# Fitting a nanobody to the helix and strand edge of an NTF2 family protein

The nanobody in this story covers a patch where a helix runs beside the edge of a beta sheet. The patch belongs to a nuclear transport factor 2 (NTF2) family protein from Streptosporangiaceae, and it offers polar side chains, a hydrophobic groove and exposed backbone.

Target sequence: METLLPVTTQNMTHDNKNIVQQALTALVATGDVNALAPLLSEDFLHHRPDTTSQTKPEWLAAVGAALAPLTGMQVEIQHVLADGEHVVMHSRRRLPDAGPEITVIDIWRLNDGLIAEAWEIIEPVSQAAANLTWWEIR

Starting nanobody: QVQLVETGGGLVQPGGSLRLSCTASGFSPSRSWGTWYRQAPGKQRELVAVIDDDDSPLNYTDSVRGRFTISRDNTKNMVYLQMNSLKPEDTAVYYCNVNLINSWGQGTQVTVSS

Predicted starting complex, target first:
């Protein structure tokens, strides 16, 4: 006689898009980066386009410091794509009262149900037209 | 400025049902995640359910899976939480959110007791 495994538990561990949603919604729910920490691996790295990287404690400190200045930030999610270990989120973010607006690509890599790496690309909307000629020396 | 209004809470006996509604005014994103959270006395606010803009995947915290259903009506900009088979541990203030906005409504109280 064969014992059935819990189907819902197995199905949930296979959806990397849902893990990223859980991490982001946990941060929003609590306003506390400590809700985010259990969803990151201990060797987590956050990469920026200038080749700098932040470790888990460094990145969590940076996120925590940003919560107050980002009060009222609106996020418009444009695309969320998942393939293999990676989840890609394409969003626009705007501060209230005609504040700054950015377009963001976040790429998350997951391993064993935890977020192990992230890459973040930010483009200020005000600079988007000028960036089309990035090869010109200014 | 986005304003969030939760309605539909109340007092219900164990095994009963309630349907919560979320209205977001000042909200106009072309896409949205709809979320429900809850906060019991003395506890941190926790996620209950998420519905994203492409109609899947739906995500539920384990304690409500199979009992609660999140849905939305895009023609009315409404997000709903159908709560069935309610238990005393579901007693909390329920909050909605959209697109990860860092602001909150007053919530709606759900109390499950005999």
């Amino acid at each position: 006689m064969e014992t059935l495994l819990p189907v819902t538990t197995q199905n949930m561990t296979h959806d990397n898009k849902n893990i990223v949603q859980q991490a982001l919604t946990a941060l929003v729910a609590t306003g506390d980066v400590n809700a985010l920490a259990p969803l990151l691996s201990e060797d987590f790295l956050h990469h920026r386009p200038d080749t700098t990287s932040q470790t888990k404690p460094e990145w969590l400190a940076a996120v925590g410091a940003a919560l107050a200045p980002l009060t009222g930030m609106q996020v418009e999610i444009q695309h969320v794509l998942a393939d293999g270990e990676h989840v890609v989120m394409h969003s626009r973010r705007r501060l209230p009262d005609a504040g700054p607006e950015i377009t963001v690509i976040d790429i998350w890599r997951l391993n064993d149900g935890l977020i192990a790496e992230a890459w973040e690309i930010i483009e200020p909307v005000s600079q988007a037209a000028a960036n089309l000629t990035w090869w010109e020396i200014r | 400025q986005v304003q969030l209004v939760e309605t539909g809470g109340g007092l219900v006996q164990p095994g009963g049902s309630l349907r919560l509604s979320c209205t977001a005014s000042g909200f106009s994103p072309s896409r949205s995640w709809g979320t429900w959270y809850r906060q019991a006395p003395g506890k941190q606010r926790e996620l209950v359910a998420v519905i994203d803009d492409d109609d899947s995947p739906l995500n539920y915290t384990d304690s409500v899976r199979g009992r609660f259903t999140i849905s939305r009506d895009n023609t009315k900009n409404m997000v709903y939480l159908q709560m069935n088979s309610l238990k005393p541990e579901d007693t909390a203030v329920y909050y909605c959110n959209v697109n990860l906005i860092n602001s909150w409504g007053q919530g709606t109280q759900v109390t499950v007791s005999s």

Every structure and binding effect here is computed rather than measured, based on how a structure prediction model judges the interface. Residues are numbered sequentially along each chain, not by an antibody scheme.

At the start, the binder's CDR2 loop faces target Lys17, Asn18 and Gln21, while its framework covers Thr25, Val28 and Ala29 on the same helix. CDR1 and CDR3 reach the target strand around Val75. Each variant is built on the baseline, the best design so far.

## 1. S30Q and W33L

In CDR1, Ser30 grazes target Glu76, while Trp33 rests against target Gln21, Leu24 and Ile77. Versus the baseline, this variant is predicted to be the weaker binder. No reliable pose emerges, but leucine may be too small to span helix and strand as tryptophan does.

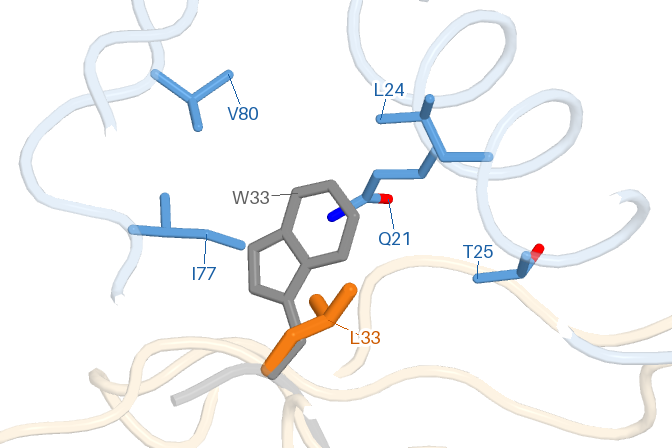
W33L laid onto the earlier pose near target Gln21, Leu24 and Ile77, with the old side chain gray, the new one orange and target residues blue. Dashes in these pictures mark polar contacts in a single prediction; some don't hold up in repeat predictions, and the text doesn't count them.

## 2. N59K and L100N

Binder Asn59 touches target Asn18, and Leu100 sits on target Leu24 and Val28. There is reason to expect that this pair weakens binding. The model cannot place the variant confidently; a polar amide plausibly suits leucine's greasy site poorly.

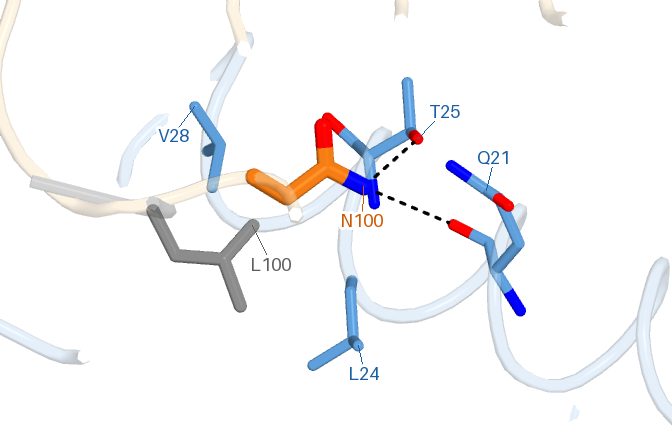
L100N beside target Leu24 and Val28.

## 3. R31K and D52E

Binder Arg31 skims target Glu76, Ile77 and Gln78, and Asp52 forms a salt bridge with target Lys17. Predicted affinity improves, and both substitutions are kept. Lys31 has no lasting contact and Glu52 only brushes target Gln21, so the contacts do not explain the gain.

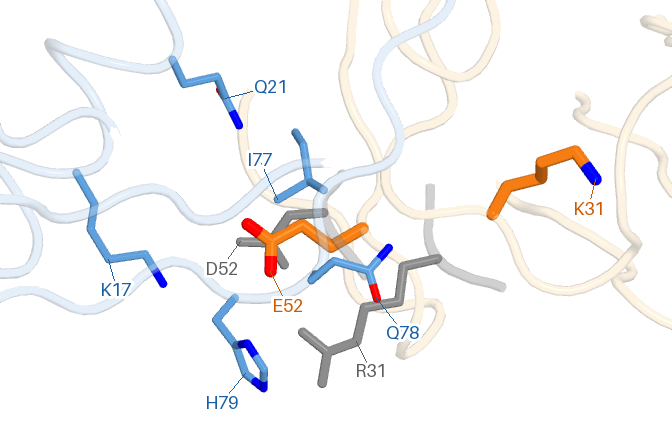
R31K and D52E with target Lys17, Gln21, Ile77 and Gln78.

## 4. N59V and N99S

Binder Asn59 now grazes target Gln21, while Asn99 lies against target Val75, hydrogen bonding backbone to backbone. The variant is predicted to bind far worse. Its pose is uncertain, and neither substitution can be singled out.

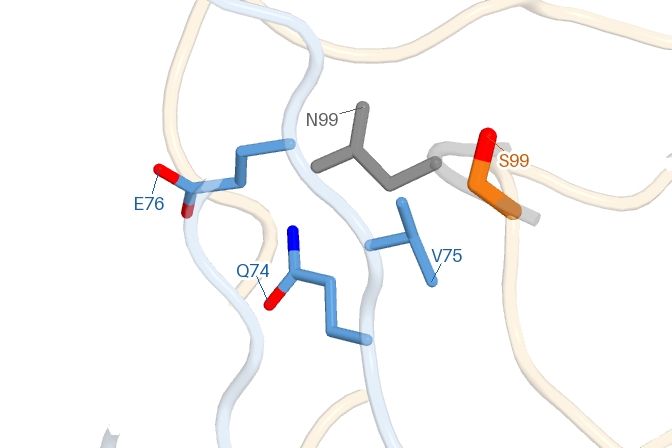
N99S beside target Gln74, Val75 and Glu76.

## 5. S32F and N102W

Binder Ser32 has no steady partner. Asn102 touches target Thr71 and hydrogen bonds to the backbone of target Leu67, Leu70, Gly72 and Met73. The predicted result is an affinity loss.

Trp102 keeps the last two bonds and adds hydrophobic packing, but binder Tyr37, Gln44 and Leu58 lose contacts along the helix. Either new ring might be nudging the nanobody out of position.

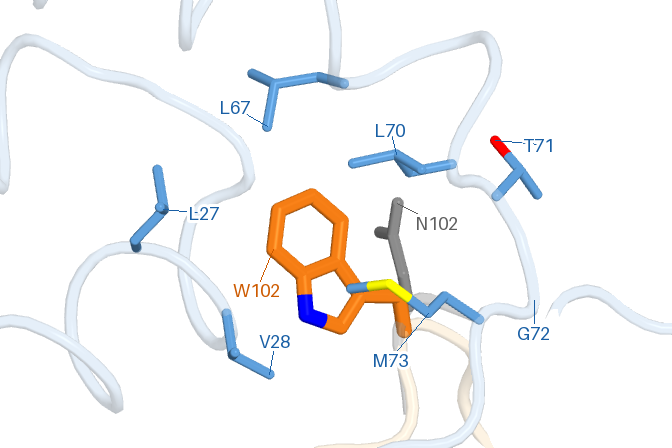
N102W among target Leu27, Val28, Leu67, Leu70 and Met73.

## 6. V50G and L58I

Binder Val50 and Leu58 both press on target Gln21. Against the baseline, this variant is modelled as a much weaker binder. It has no dependable pose, though removing the valine side chain could leave a gap over the helix.

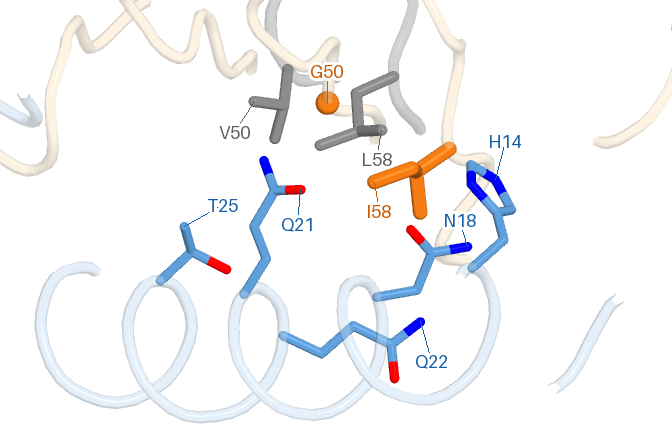
V50G and L58I near target Asn18, Gln21 and Thr25.

## 7. N99G and N102L

Binder Asn99 pairs with target Val75, and Asn102 bonds to the target loop leading into that strand. These substitutions are expected to strengthen binding, and both join the baseline.

Gly99 keeps the backbone bond, which needs no side chain, and Leu102 meets target Val28. Binder Glu52 gains a salt bridge to target Lys17, and Asn59 a hydrogen bond to target Gln21. The whole nanobody may be seated better.

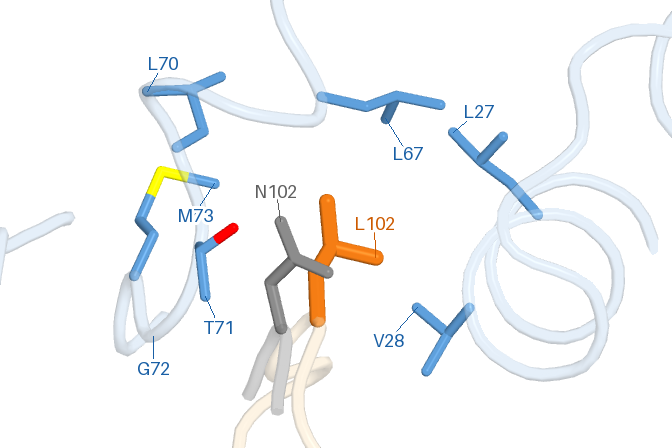
N102L near target Val28, Leu70 and Met73.

## 8. G99T and L100R

Binder Gly99 bonds to target Val75, and Leu100 nestles among target Leu24, Val28, Val75 and Ile77. Computed affinity declines sharply. No trustworthy pose results, and burying arginine's charge in that hydrophobic groove is a likely cost.

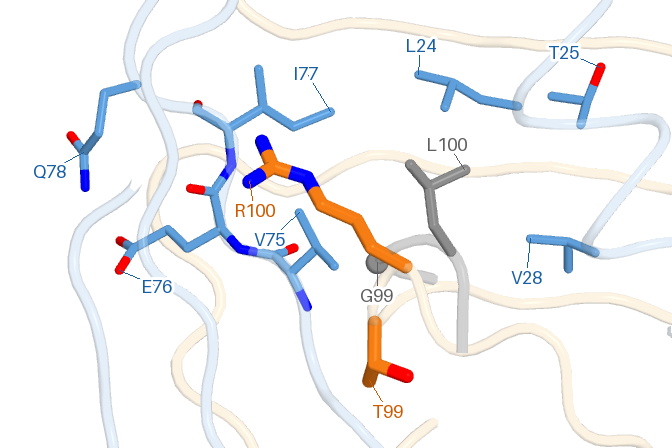
G99T and L100R laid onto the earlier pose, with target Leu24, Val28, Val75 and Ile77.

## 9. N59D and G99L

Binder Asn59 hydrogen bonds to target Gln21, and Gly99 to target Val75. The model predicts a far worse binder and leaves its placement unresolved. Aspartate lacks asparagine's side-chain hydrogen bond donor, and leucine might disturb the strand pairing; either could matter.

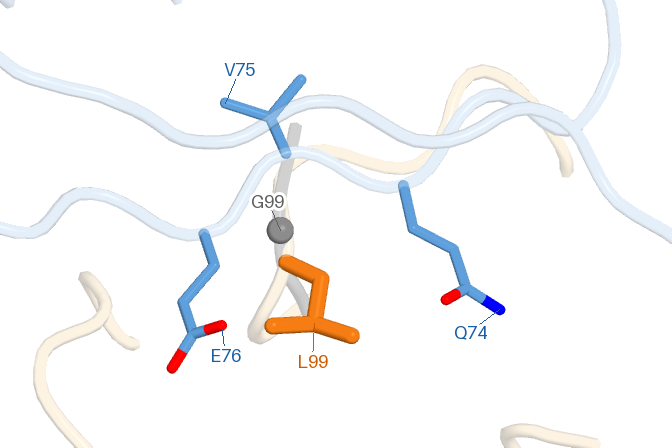
G99L beside target Gln74, Val75 and Glu76.

## 10. W33A and L102M

Binder Trp33 covers target Gln21, Leu24 and Ile77, while Leu102 touches target Val28. The prediction is a large affinity loss, with no convincing pose. As in variant 1, shrinking Trp33 is a suspect, although it never changes alone.

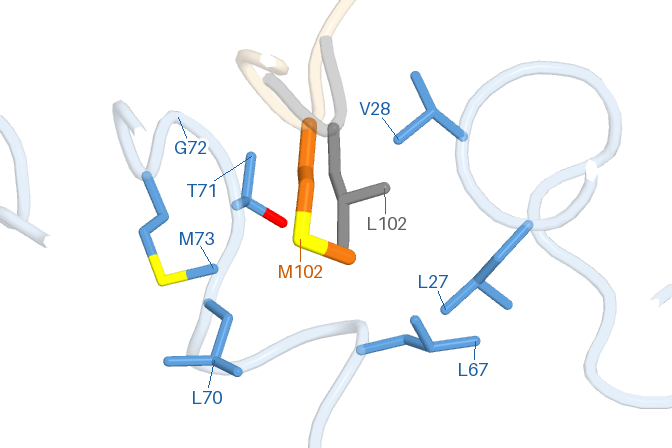
L102M near target Val28, Leu70 and Met73.

## 11. S32K and I101R

Binder Ser32 now bonds to the backbone of target Val75, and Ile101 leans on target Gln74. Versus the baseline, this variant is predicted to be the weaker binder.

Lys32 touches target Glu76 without a salt bridge, Arg101 makes only glancing contacts, and binder Val2 leaves target Gln74. A long side chain at position 32 may fit poorly against the strand.

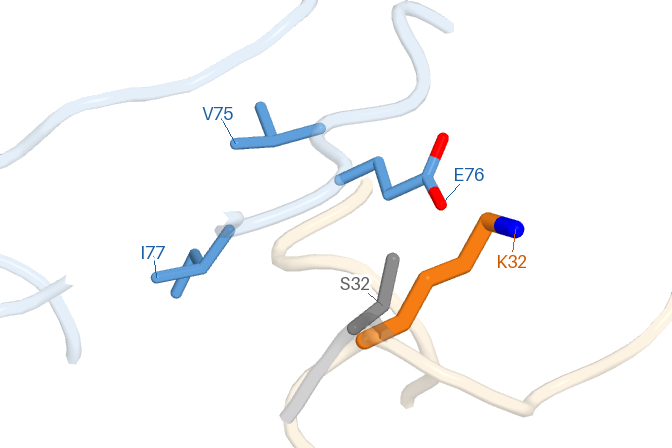
S32K beside target Val75, Glu76 and Ile77.

## 12. G26A and E52F

Binder Gly26 grazes target Gln74, and Glu52 pairs with the charge of target Lys17. There is reason to expect much weaker binding.

Ala26 still grazes Gln74, but Phe52 gives up the salt bridge and lies on target Gln21, which binder Leu58 and Asn59 release. The ring plausibly disrupts this polar cluster. The backbone bond to target Val75 also shifts from binder Gly99 to Leu100.

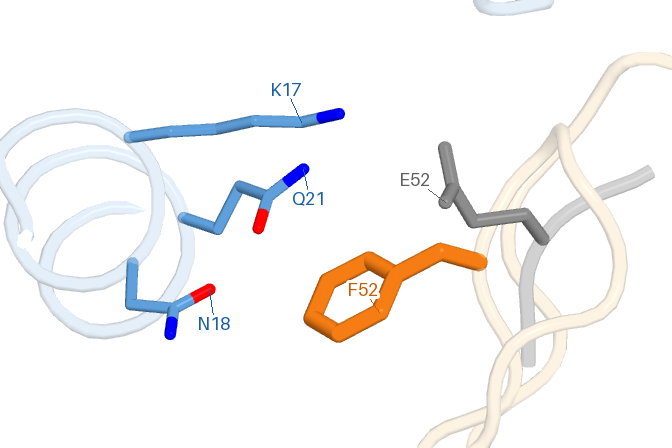
E52F with target Lys17, Asn18 and Gln21.

## 13. F27L and I101R

Binder Phe27 and Ile101 both rest on target Gln74. Modelled affinity improves, making this the baseline.

Arg101 lies against Gln74, while binder Leu27 has no stable contact and Gly99 loses its backbone bond, so the contacts offer no clear explanation. Variant 11 carries I101R on the same background, which points to the partner substitutions as the difference.

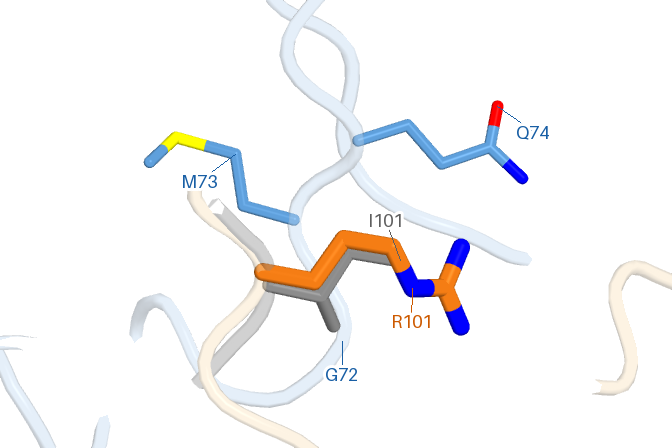
I101R beside target Gly72, Met73 and Gln74.

## 14. L58S and R101N

Binder Leu58 contacts target Gln21, and Arg101 contacts target Gln74. The variant is predicted to bind better, and both substitutions carry forward.

Ser58 hydrogen bonds to Gln21, while Asn101 keeps the Gln74 contact and bonds to the backbone of target Val75. Binder Ser28 and Glu52 gain bonds to target Glu76 and Gln21, respectively, though Trp33 leaves target Leu24. Short polar side chains seem to complement these polar groups.

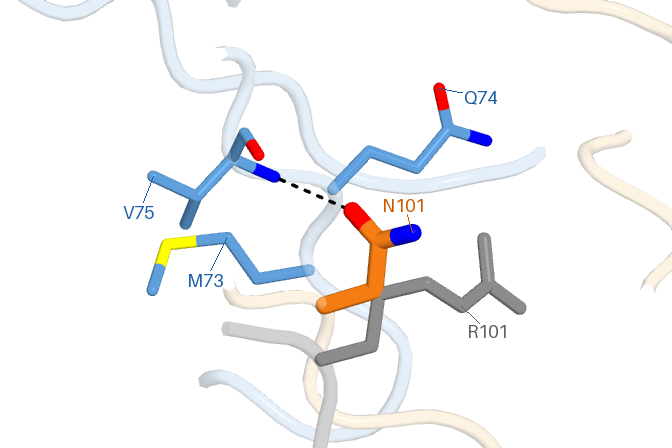
R101N beside target Met73, Gln74 and Val75.

## 15. V98I and L100Q

Binder Val98 just reaches target Val75. Leu100 bonds to that residue's backbone and fills the groove it forms with target Leu24, Val28, Ile77 and Met89. The computed outcome is a large affinity loss.

Ile98 has no steady contact. Gln100 retains the backbone bond but loses Ile77 and Met89, and binder Ser28 and Ser58 lose their hydrogen bonds. Once again, a polar group seems ill suited to the groove.

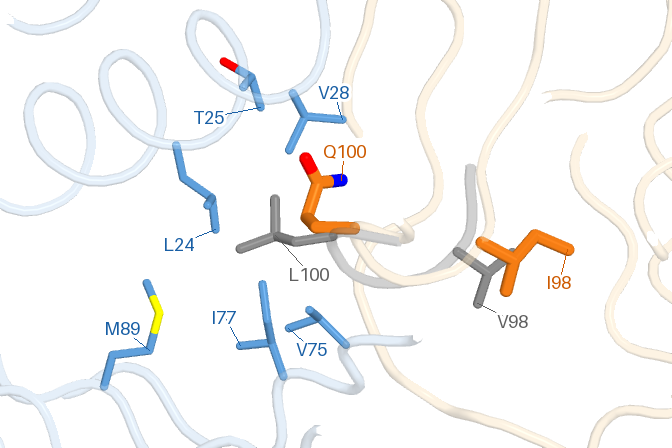
V98I and L100Q with target Leu24, Val28, Val75, Ile77 and Met89.

## 16. S28I and V50S

Binder Ser28 hydrogen bonds to target Glu76, and Val50 sits against target Gln21. Compared with the baseline, this is expected to be a far weaker binder.

Ile28 loses its partner, Ser50 hardly reaches Gln21, and binder Arg45, Leu47 and Glu52 shed helix contacts. Together with variant 6, this suggests that valine's bulk helps seat the nanobody.

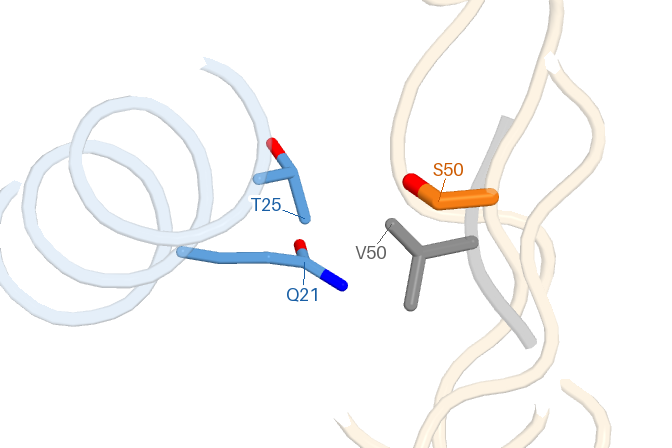
V50S near target Gln21 and Thr25.

## 17. S58G and L102W

Binder Ser58 bonds to target Gln21. Leu102 touches target Val28, Leu70 and Met73 and pairs with the backbone of target Gly72 and Met73. Binding is expected to be about the same, so the baseline stays.

Gly58 loses its bond, while Trp102 keeps the backbone pairing and trades target Val28 for Leu67. The changes may each be harmless, or they may offset one another.

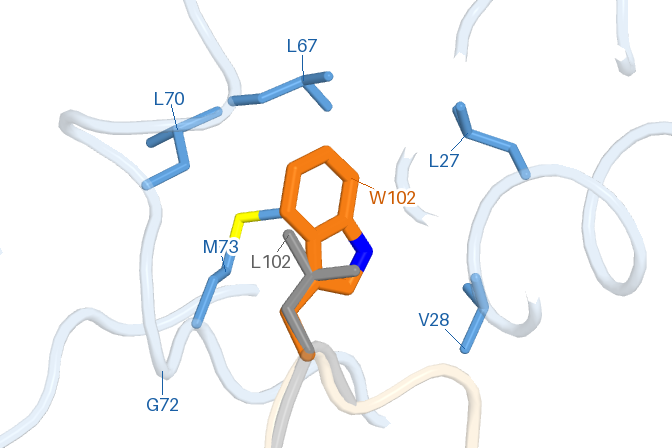
L102W among target Val28, Leu67, Leu70 and Met73.

## What this target wants

The best design is variant 14, predicted to bind far better than the start, with a confidently modelled interface. It carries F27L, R31K, D52E, L58S, N99G, I101N and N102L.

Final sequence: QVQLVETGGGLVQPGGSLRLSCTASGLSPSKSWGTWYRQAPGKQRELVAVIEDDDSPSNYTDSVRGRFTISRDNTKNMVYLQMNSLKPEDTAVYYCNVGLNLSWGQGTQVTVSS

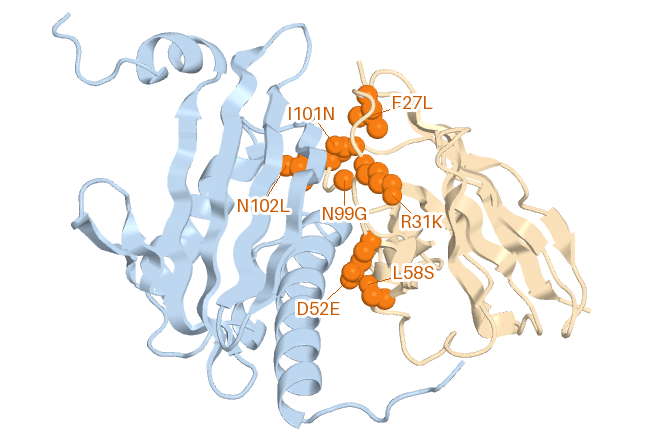
The final complex, with the target pale blue, the binder pale orange and side chains that differ from the start as orange spheres.

Because the substitutions come in pairs, lessons about single positions are inferences. The predictions favor a hydrophobic center: binder Leu100 in the groove, Trp33 spanning helix and strand, and Val50 against the helix, flanked by framework Tyr37, Leu47 and Trp104.

Around that center they favor polar partners. Binder Glu52 offers an acid to target Lys17 and joins Ser58 and Asn59 in bonding to target Gln21. Along the strand, short polar side chains at binder Ser28, Ser32 and Asn101 supply hydrogen bonds. Glycine suits binder position 99, and Leu102 combines hydrophobic packing with backbone pairing to the target loop.

The predictions most consistently argue against polar or charged residues at binder position 100. They also discourage shrinking Trp33 or Val50, enlarging Ser32, replacing Asn59, putting an aromatic ring at position 52, or using serine, threonine or leucine at position 99.